Target, a GYD family protein from Cupriavidus sp. USMAHM13: MPTFIMLTRLNPDAVRSPSGLEQLEREAMKRVRQECPDVKWLNSYAVLGPCDYLDVFTASDIETAARVSTLIRTFGHAQTEIWTATEWDRFKEIVRTLPGPG

Starting nanobody: EVQLLESGGGLVQPGGSLRLSCAASGRTFILAGYGWFRQAPGKGREFVATINVDDDKTYYGDSVKGRFTISRDNSKNTAYLQMNSLRAEDTAVYYCAAALNPSDDYDLPESYAYWGQGTQVTVSS

Predicted complex (target, then binder):
């Protein structure tokens, strides 16, 4: 199954109450598990960059990943960005099939 | 990322009780469930109990059913294992575990992404 990276930026309104933010995020994840049962979460990080969270998951296709993103944006009151990813070993297999510089 | 810390272990007499706590920190809202496993010396990890955070459904290993109760408190990001009617065979290191995904394989260690360091429970007269 394809791997996706989701970058999340919290809306300023969502950080006005720590307990309120946690409730929003919990509800969003509950909805994701209900609506997207085939998604498998691999890793999750709080990050110190242009976004707040980085999550790694697998899903059957880009439409499923879009559904996850939309649910987080709607119920988590956040902005999201989705990247497609290829595992390093798989990427190395691709490179092996390319012509060498010779 | 999530970190788990167990507490509440110790020495207790047969028939006694202990309550283990598992404090979760970090992005705990991504967790789908909590589990307890235990490992006696020279043995593999044994499933003890699990709880799903969406519906609070619980499951228990056969050896502890009726004696142990798993629960959780979202306001404290903590899971608990109430252990009653303790027996010598309950002596083990108890590990808290947390899952990122719901799974019918809740009794398998590979279904859990995060693990605590363990807390020793010793049942001895």
């Amino acid at each position: 199954m394809p791997t996706f990276i989701m970058l999340t930026r919290l809306n300023p309104d969502a950080v006005r109450s720590p307990s309120g933010l946690e409730q929003l995020e919990r509800e969003a994840m509950k909805r994701v598990r209900q609506e997207c049962p085939d998604v498998k979460w691999l890793n999750s990080y709080a990050v110190l960059g242009p976004c707040d969270y980085l999550d790694v998951f697998t899903a059957s296709d880009i439409e499923t990943a879009a559904r996850v993103s939309t649910l987080i944006r709607t119920f988590g009151h956040a902005q999201t960005e989705i990247w497609t990813a290829t595992e390093w070993d798989r990427f190395k297999e691709i490179v092996r099939t390319l012509p060498g510089p010779g | 990322e999530v970190q788990l810390l167990e507490s509440g272990g110790g020495l207790v007499q047969p028939g006694g009780s202990l309550r283990l706590s598992c404090a979760a920190s970090g992005r705990t809202f991504i967790l789908a469930g909590y589990g307890w496993f235990r490992q006696a010396p020279g043995k593999g990890r044994e499933f003890v109990a699990t709880i799903n955070v969406d519906d609070d459904k619980t499951y228990y290993g056969d050896s502890v059913k009726g004696r142990f109760t798993i629960s959780r408190d979202n306001s404290k990001n903590t899971a608990y294992l109430q252990m009653n009617s303790l027996r010598a065979e309950d002596t083990a290191v108890y590990y808290c575990a947390a899952a990122l995904n719901p799974s019918d394989d809740y009794d398998l260690p590979e279904s859990y992404a995060y693990w605590g360091q363990g807390t020793q429970v010793t049942v001895s007269s």

On the target, the site spanned a helical face (Glu22, Glu25, Arg26, Met29, Lys30, Arg33) and neighbouring strands (Lys40 to Ala46, Tyr53, Asp55), with loop residue Val39 between them. The starting nanobody met it with all three CDR loops and some framework, including a backbone hydrogen bond from its Glu1 to target Ser44.

Numbering runs sequentially along each chain, without an antibody scheme, and every replacement was in the nanobody. All structures and changes in binding were computed, not measured.

## Candidate 1

The replacements were Phe29 to Ile, Ile30 to Thr, Ala32 to Glu and Pro102 to Gln. Phe29 had rested against target Glu25, Arg26 and Tyr53, and Ile30 had grazed target Met29, Arg33 and Ser44. Ala32 and Pro102 had both leaned on that arginine.

The candidate was predicted to bind far more weakly than the starting design and had no reliable placement. Losing the broad aromatic ring may have contributed.

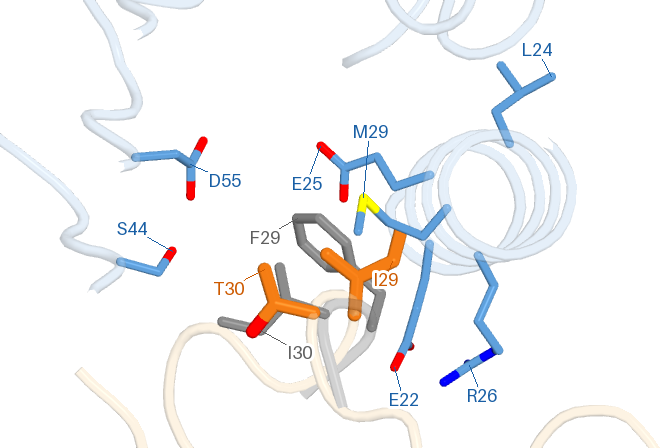
Phe29 to Ile and Ile30 to Thr, overlaid on the earlier pose near target Glu25, Arg26 and Met29, with old side chains gray, new ones orange and target residues blue. Dashes in these pictures mark polar contacts in a single prediction; the discussion ignores those that don't recur across predictions.

## Candidate 2

This candidate combined Phe29 to Ala, Leu31 to Phe, Asp54 to Gly and Leu100 to Thr. Besides the Phe29 patch, these involved Leu31's light touch on target Arg33, Leu100's packing against target Trp41, and Asp54, which lay against target Lys30 and formed a salt bridge with Arg33.

It underperformed badly in silico, leaving its position uncertain. Trimming two hydrophobic side chains and removing a charge probably left too little to hold.

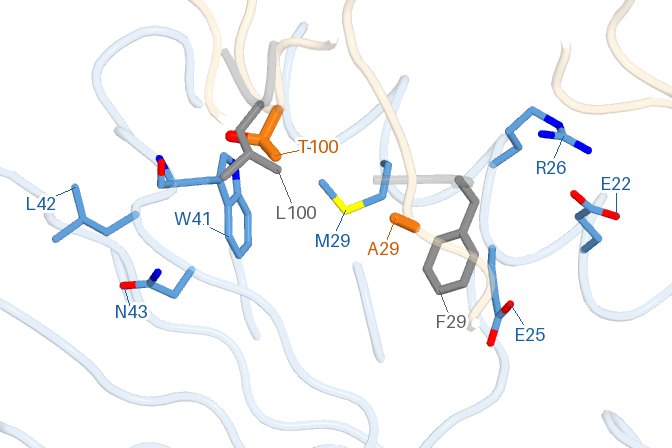
Phe29 to Ala and Leu100 to Thr, overlaid on the earlier pose near target Arg26 and Trp41.

## Candidate 3

Ala32 to Pro and Asp54 to Glu altered two partners of target Arg33, while Leu100 to Phe enlarged the residue against target Trp41.

The set was predicted to destabilize the complex severely, and no dependable arrangement emerged. Proline restricts the backbone, and glutamate holds its charge farther out than aspartate, so either could have disturbed the fit.

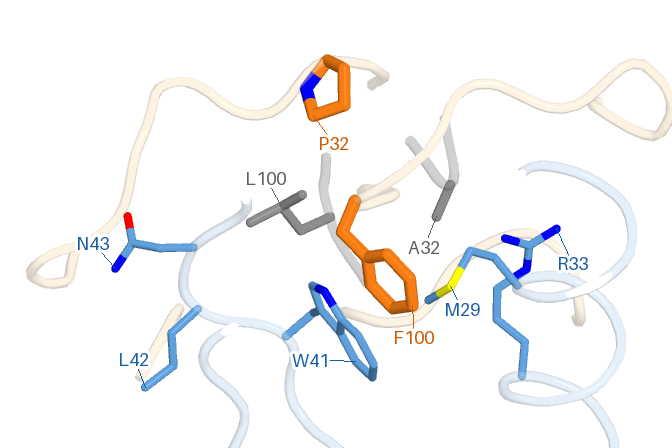
Leu100 to Phe and Ala32 to Pro, with target Arg33 and Trp41.

## Candidate 4

Ala32 to Phe and Leu100 to Ile again addressed the contacts with target Arg33 and Trp41. They came with Tyr114 to Phe, at a residue that had brushed target Ser44.

Predicted binding was much weaker, with no trustworthy model of the complex. Two replacements were conservative, which cast suspicion on a ring in place of alanine's methyl, without proving it responsible.

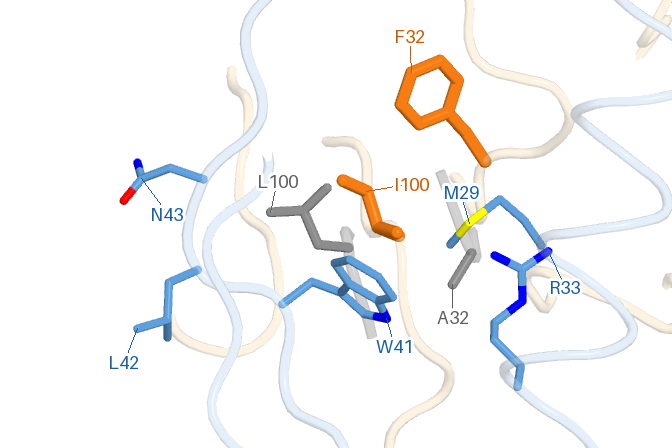
Leu100 to Ile and Ala32 to Phe, overlaid on the earlier pose near target Arg33 and Trp41.

## Candidate 5

Here Thr28 to Gln, Phe29 to Met, Leu31 to Phe and Pro102 to Val were combined. Thr28 had skimmed target Glu22 and Arg26, beside the Phe29 patch, while Leu31 and Pro102 had met target Arg33.

The candidate underperformed in silico, and the starting design remained the current lead. Gln28 and Phe31 stayed peripheral, and Val102 only grazed target Arg33. The new methionine reached target Glu22 but lost Tyr53, suggesting that it bridged helix and strand less well than the ring. Nanobody Arg27 gained a salt bridge to target Glu25, but Glu1 lost its backbone bond to target Ser44.

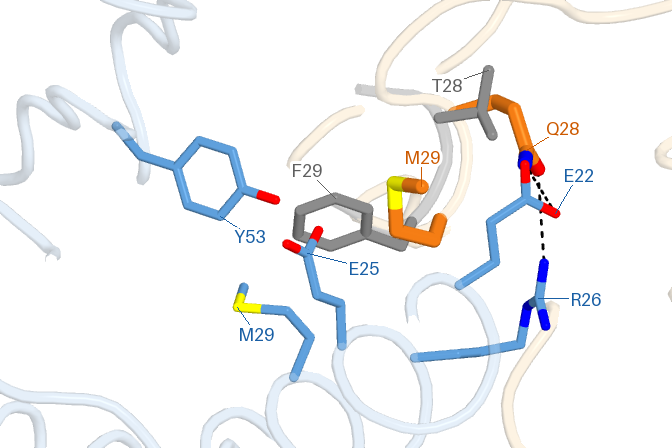
Phe29 to Met and Thr28 to Gln, with target Glu22, Arg26 and Tyr53.

## Candidate 6

The replacements were Phe29 to Trp, Ile30 to Met, Leu100 to Met and Glu110 to Ser. Phe29 had covered target Glu25, Arg26 and Tyr53, Ile30 had made only glancing contacts, and Leu100 had met target Trp41. Glu110 had no lasting partner.

This candidate was predicted to bind more tightly and became the current lead. Trp29 kept the old contacts and added target Glu22. Met30 settled against target Met29, Trp41 and Ser44, Met100 reached target Asn43 as well as Trp41, and Ser110 stayed clear. The larger ring and two flexible, unbranched side chains probably filled the surface better together.

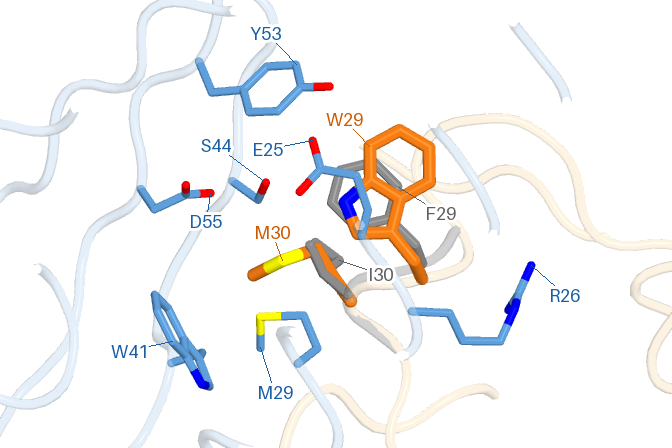
Phe29 to Trp and Ile30 to Met, with target Met29, Trp41 and Tyr53.

## Candidate 7

Arg27 to Tyr, Met30 to Asp, Ala32 to Ser and Asp54 to Tyr came next. Arg27 had formed a salt bridge with target Asp55, hydrogen-bonded to Ser44 and lain against Tyr53. Met30 had filled the patch by target Trp41, and the other two had engaged target Arg33.

Binding was predicted to be far weaker, and the nanobody could not be placed with confidence. Removing both salt bridges while putting a charge on a hydrophobic patch was a plausible cause.

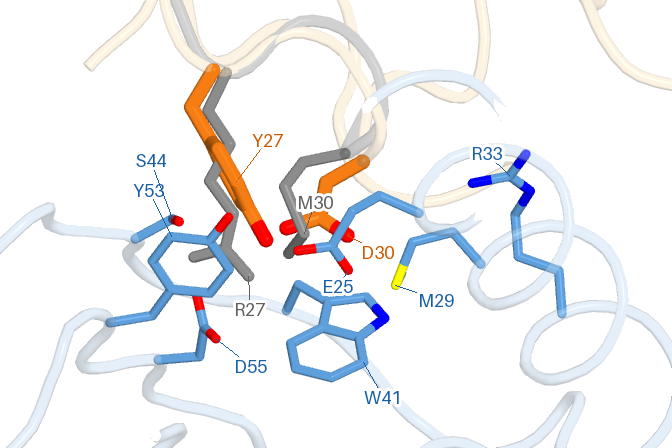
Met30 to Asp and Arg27 to Tyr, overlaid on the earlier pose near target Trp41 and Asp55.

## Candidate 8

Asp54 to Tyr was paired with Met100 to Tyr. The aspartate had faced target Lys30 and Arg33, and the methionine target Trp41 and Asn43.

The pair was predicted to destabilize the complex greatly, and its geometry stayed unresolved. Tyrosine offers neither aspartate's charge nor methionine's pliability, and either loss could have mattered.

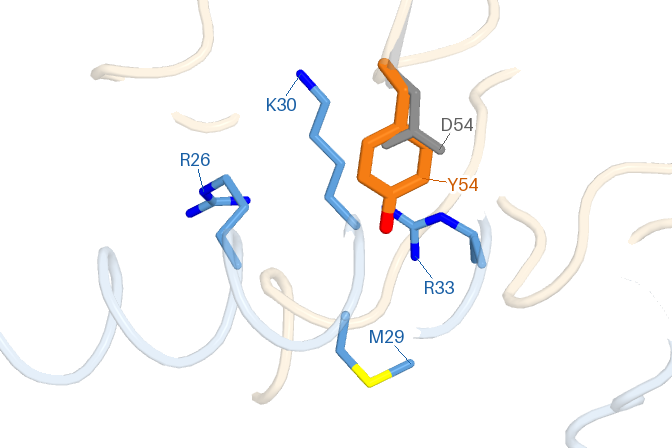
Asp54 to Tyr, overlaid on the earlier pose near target Lys30 and Arg33.

## Candidate 9

Trp29 to Tyr changed the ring against target Glu22, Glu25, Arg26 and Tyr53, and Asp54 to Ser changed the salt-bridge partner of target Arg33.

The candidate underperformed the current lead by a wide margin in silico. Tyr29 kept only target Glu25 and Arg26, and Ser54 held nothing steadily. Target Arg33 gained hydrogen bonds to the backbone of nanobody Met30 and Met100 but left nanobody Ala32 and Pro102. The new bonds apparently could not offset the lost packing and charge pairing.

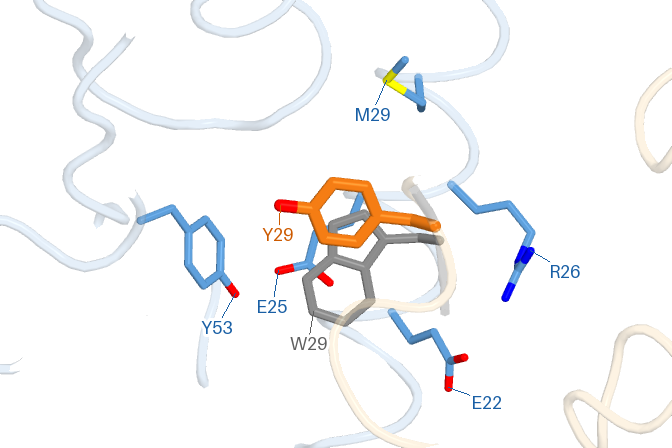
Trp29 to Tyr, with target Glu22, Glu25, Arg26 and Tyr53.

## Candidate 10

The replacements were Val53 to Gly, Asp54 to Glu and Asn101 to Glu. Val53 had brushed target Arg33, with which Asp54 paired. Asn101 had lain against target Lys40 and Trp41, hydrogen-bonding to the latter's backbone.

Much weaker binding was predicted, without a credible binding mode. Glutamate lacks asparagine's side-chain hydrogen-bond donor, and keeping a negative charge at position 54 was not enough for this combination.

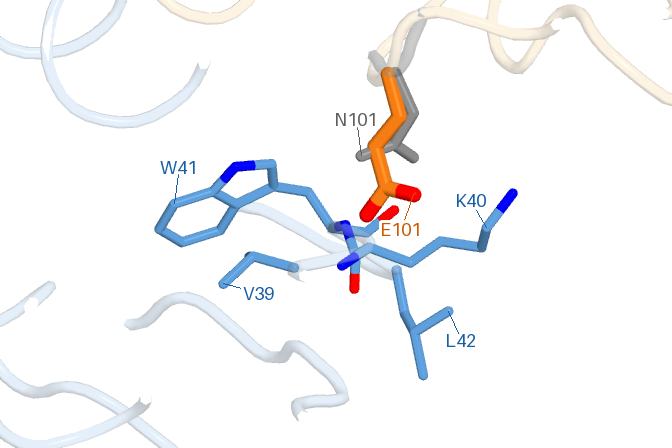
Asn101 to Glu, overlaid on the earlier pose near target Lys40 and Trp41.

## Candidate 11

Trp29 to Phe, Met30 to Ile and Met100 to Leu restored the starting residues on the target's helix and around its Trp41. Ala99 to Pro changed a residue with no regular contact.

The candidate underperformed in silico. Phe29 lost target Glu22, Ile30 touched only lightly, and Leu100 lost target Asn43, while Pro99 made no contact. This supported the value of the tryptophan and methionines as a group, although proline might also have affected the loop.

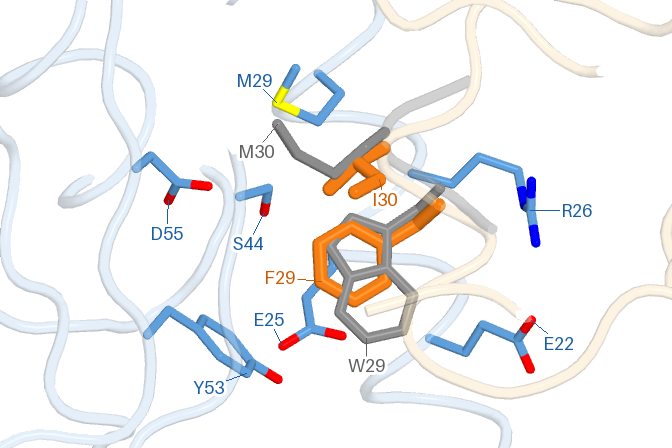
Trp29 to Phe and Met30 to Ile, with target Glu22, Met29 and Tyr53.

## Candidate 12

Leu31 to Gln and Ala32 to Gly altered two neighbours of target Arg33. Met100 to Ser shortened the side chain against target Trp41 and Asn43.

These were predicted to destabilize the complex sharply, and the modelled placement was unreliable. Serine probably covered too little of the tryptophan, and glycine may have loosened CDR1.

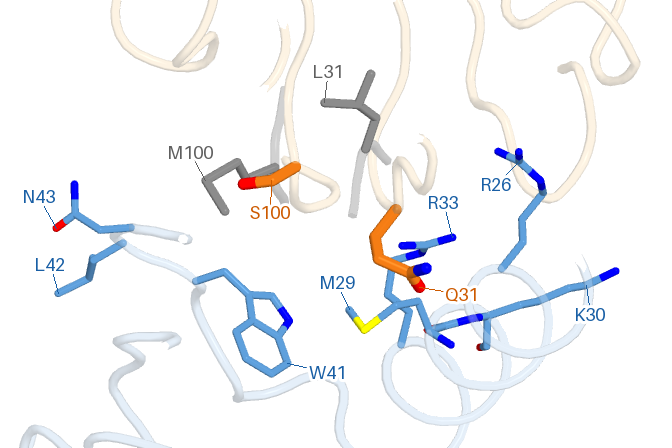
Met100 to Ser and Leu31 to Gln, overlaid on the earlier pose near target Arg33 and Trp41.

## Candidate 13

Leu31 to Met was combined with Ala113 to Lys. Leu31 had just reached target Arg33, and Ala113 in CDR3 had no consistent contact.

Predicted to bind more tightly, this candidate became the current lead. Lys113 hydrogen-bonded to the backbone of target Leu42, and the backbones of nanobody Met31 and Trp29 bonded to target Arg33. Nanobody Arg27 lost its bond to target Ser44, and Ala32 its packing on target Arg33. Lysine's reach probably added an anchor on the strand, while any benefit from methionine seemed indirect.

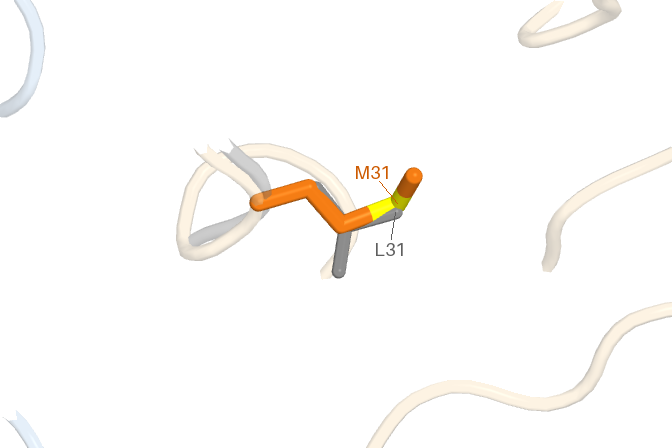
Leu31 to Met, with no target residue near enough to be drawn.

## Candidate 14

The replacements were Arg27 to His and Tyr114 to Pro. Arg27 had paired with target Asp55 and rested on Tyr53, while Tyr114 had skimmed target Ser44.

The candidate fell far short in silico. His27 merely brushed target Ser44, and Pro114 lost contact. Nanobody Thr28 and Trp29 lost hydrogen bonds to target Arg26 and Arg33 respectively, and Met100 left target Trp41. Shorter, mostly neutral histidine was a poor substitute in a salt bridge, and proline may have distorted CDR3.

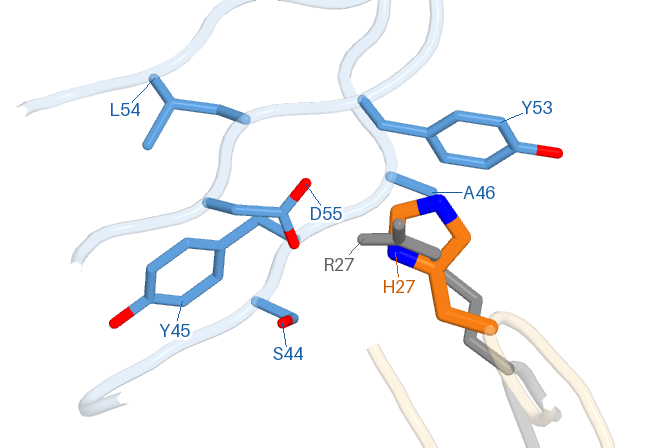
Arg27 to His, with target Ser44, Tyr53 and Asp55.

## Candidate 15

This candidate carried Gly33 to Ser, Val53 to Gln and Pro102 to Asp. Nanobody Gly33 had no steady partner, Val53 had grazed target Arg33, and Pro102 had packed against it.

The set was predicted to stabilize the complex and was carried forward as the current lead. Gln53 hydrogen-bonded to target Arg26, while framework Asn74 lost its own bond to that arginine. Asp102 lightly touched target Lys40, and Ser33 made no lasting contact. Polar groups may have suited these basic neighbours, but exchanging one bond for another did not fully explain the gain.

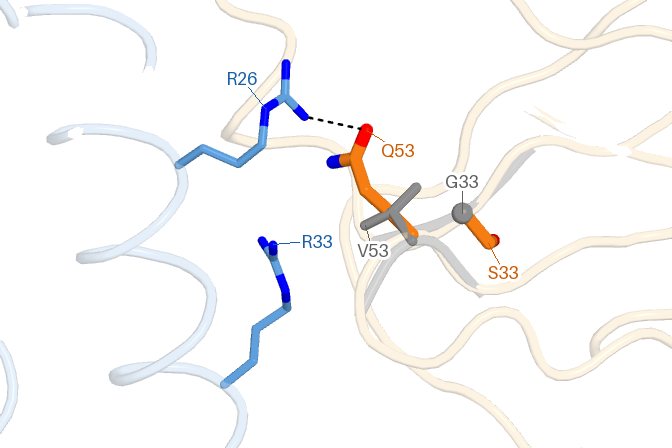
Val53 to Gln and Gly33 to Ser, with target Arg26 and Arg33.

## Candidate 16

Trp29 to Leu was paired with Lys113 to Leu. Trp29 had covered target Glu22, Glu25, Arg26, Met29 and Tyr53, with a backbone bond to Arg33. Lys113 had hydrogen-bonded to target Asn43 and the Leu42 backbone.

The pair was predicted to bind far more weakly, with no convincing fit. Leucine could supply neither the broad ring nor the amino group, so two anchors were probably weakened at once.

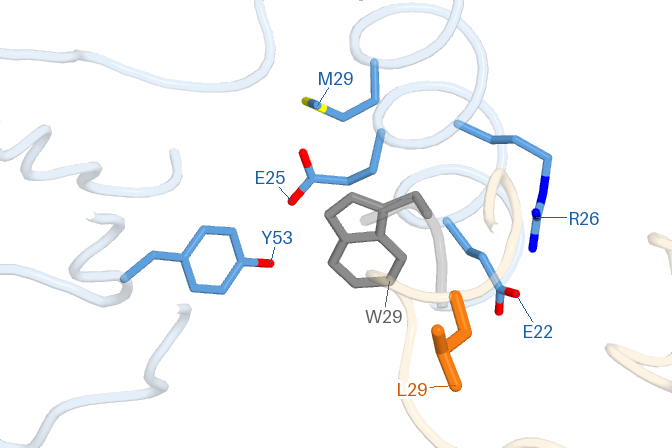
Trp29 to Leu, overlaid on the earlier pose near target Glu25, Arg26 and Tyr53.

## The final design and the target's preferences

Candidate 15, carrying the replacements from candidates 6 and 13 as well as its own, was the best overall. It was predicted to bind far more tightly than the start, through a confidently modelled interface.

Final sequence: EVQLLESGGGLVQPGGSLRLSCAASGRTWMMASYGWFRQAPGKGREFVATINQDDDKTYYGDSVKGRFTISRDNSKNTAYLQMNSLRAEDTAVYYCAAAMNDSDDYDLPSSYKYWGQGTQVTVSS

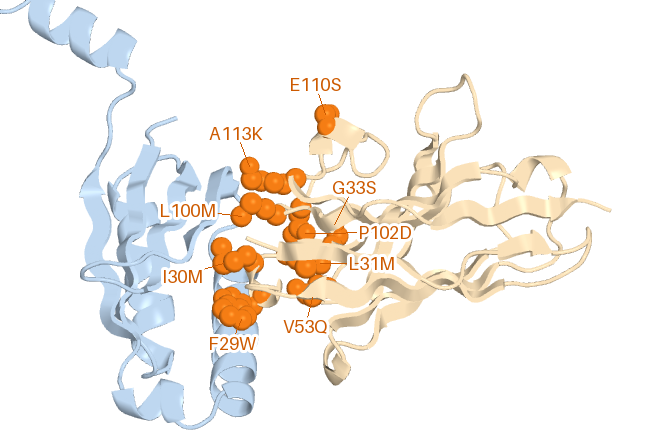
The whole final complex, with the target pale blue, the nanobody pale orange and side chains that differ from the start as orange spheres.

Because replacements came in groups, the role of each remained an inference. The predictions favored a broad tryptophan at nanobody position 29, spanning the target's helix and Tyr53, and flexible methionines at 30 and 100 against target Trp41. Around this core they favored two salt bridges, from nanobody Arg27 to target Asp55 and from nanobody Asp54 to target Arg33. They also favored hydrogen-bonding side chains: nanobody Asn101 and Lys113 along the target's strand backbone, and Gln53 toward target Arg26.

The predictions disfavored combinations that shrank the ring at nanobody position 29, put small polar or aromatic residues at 100, or displaced Ala32. Every candidate that replaced Arg27 or Asp54 was predicted to bind much more weakly, even when glutamate preserved the aspartate's charge.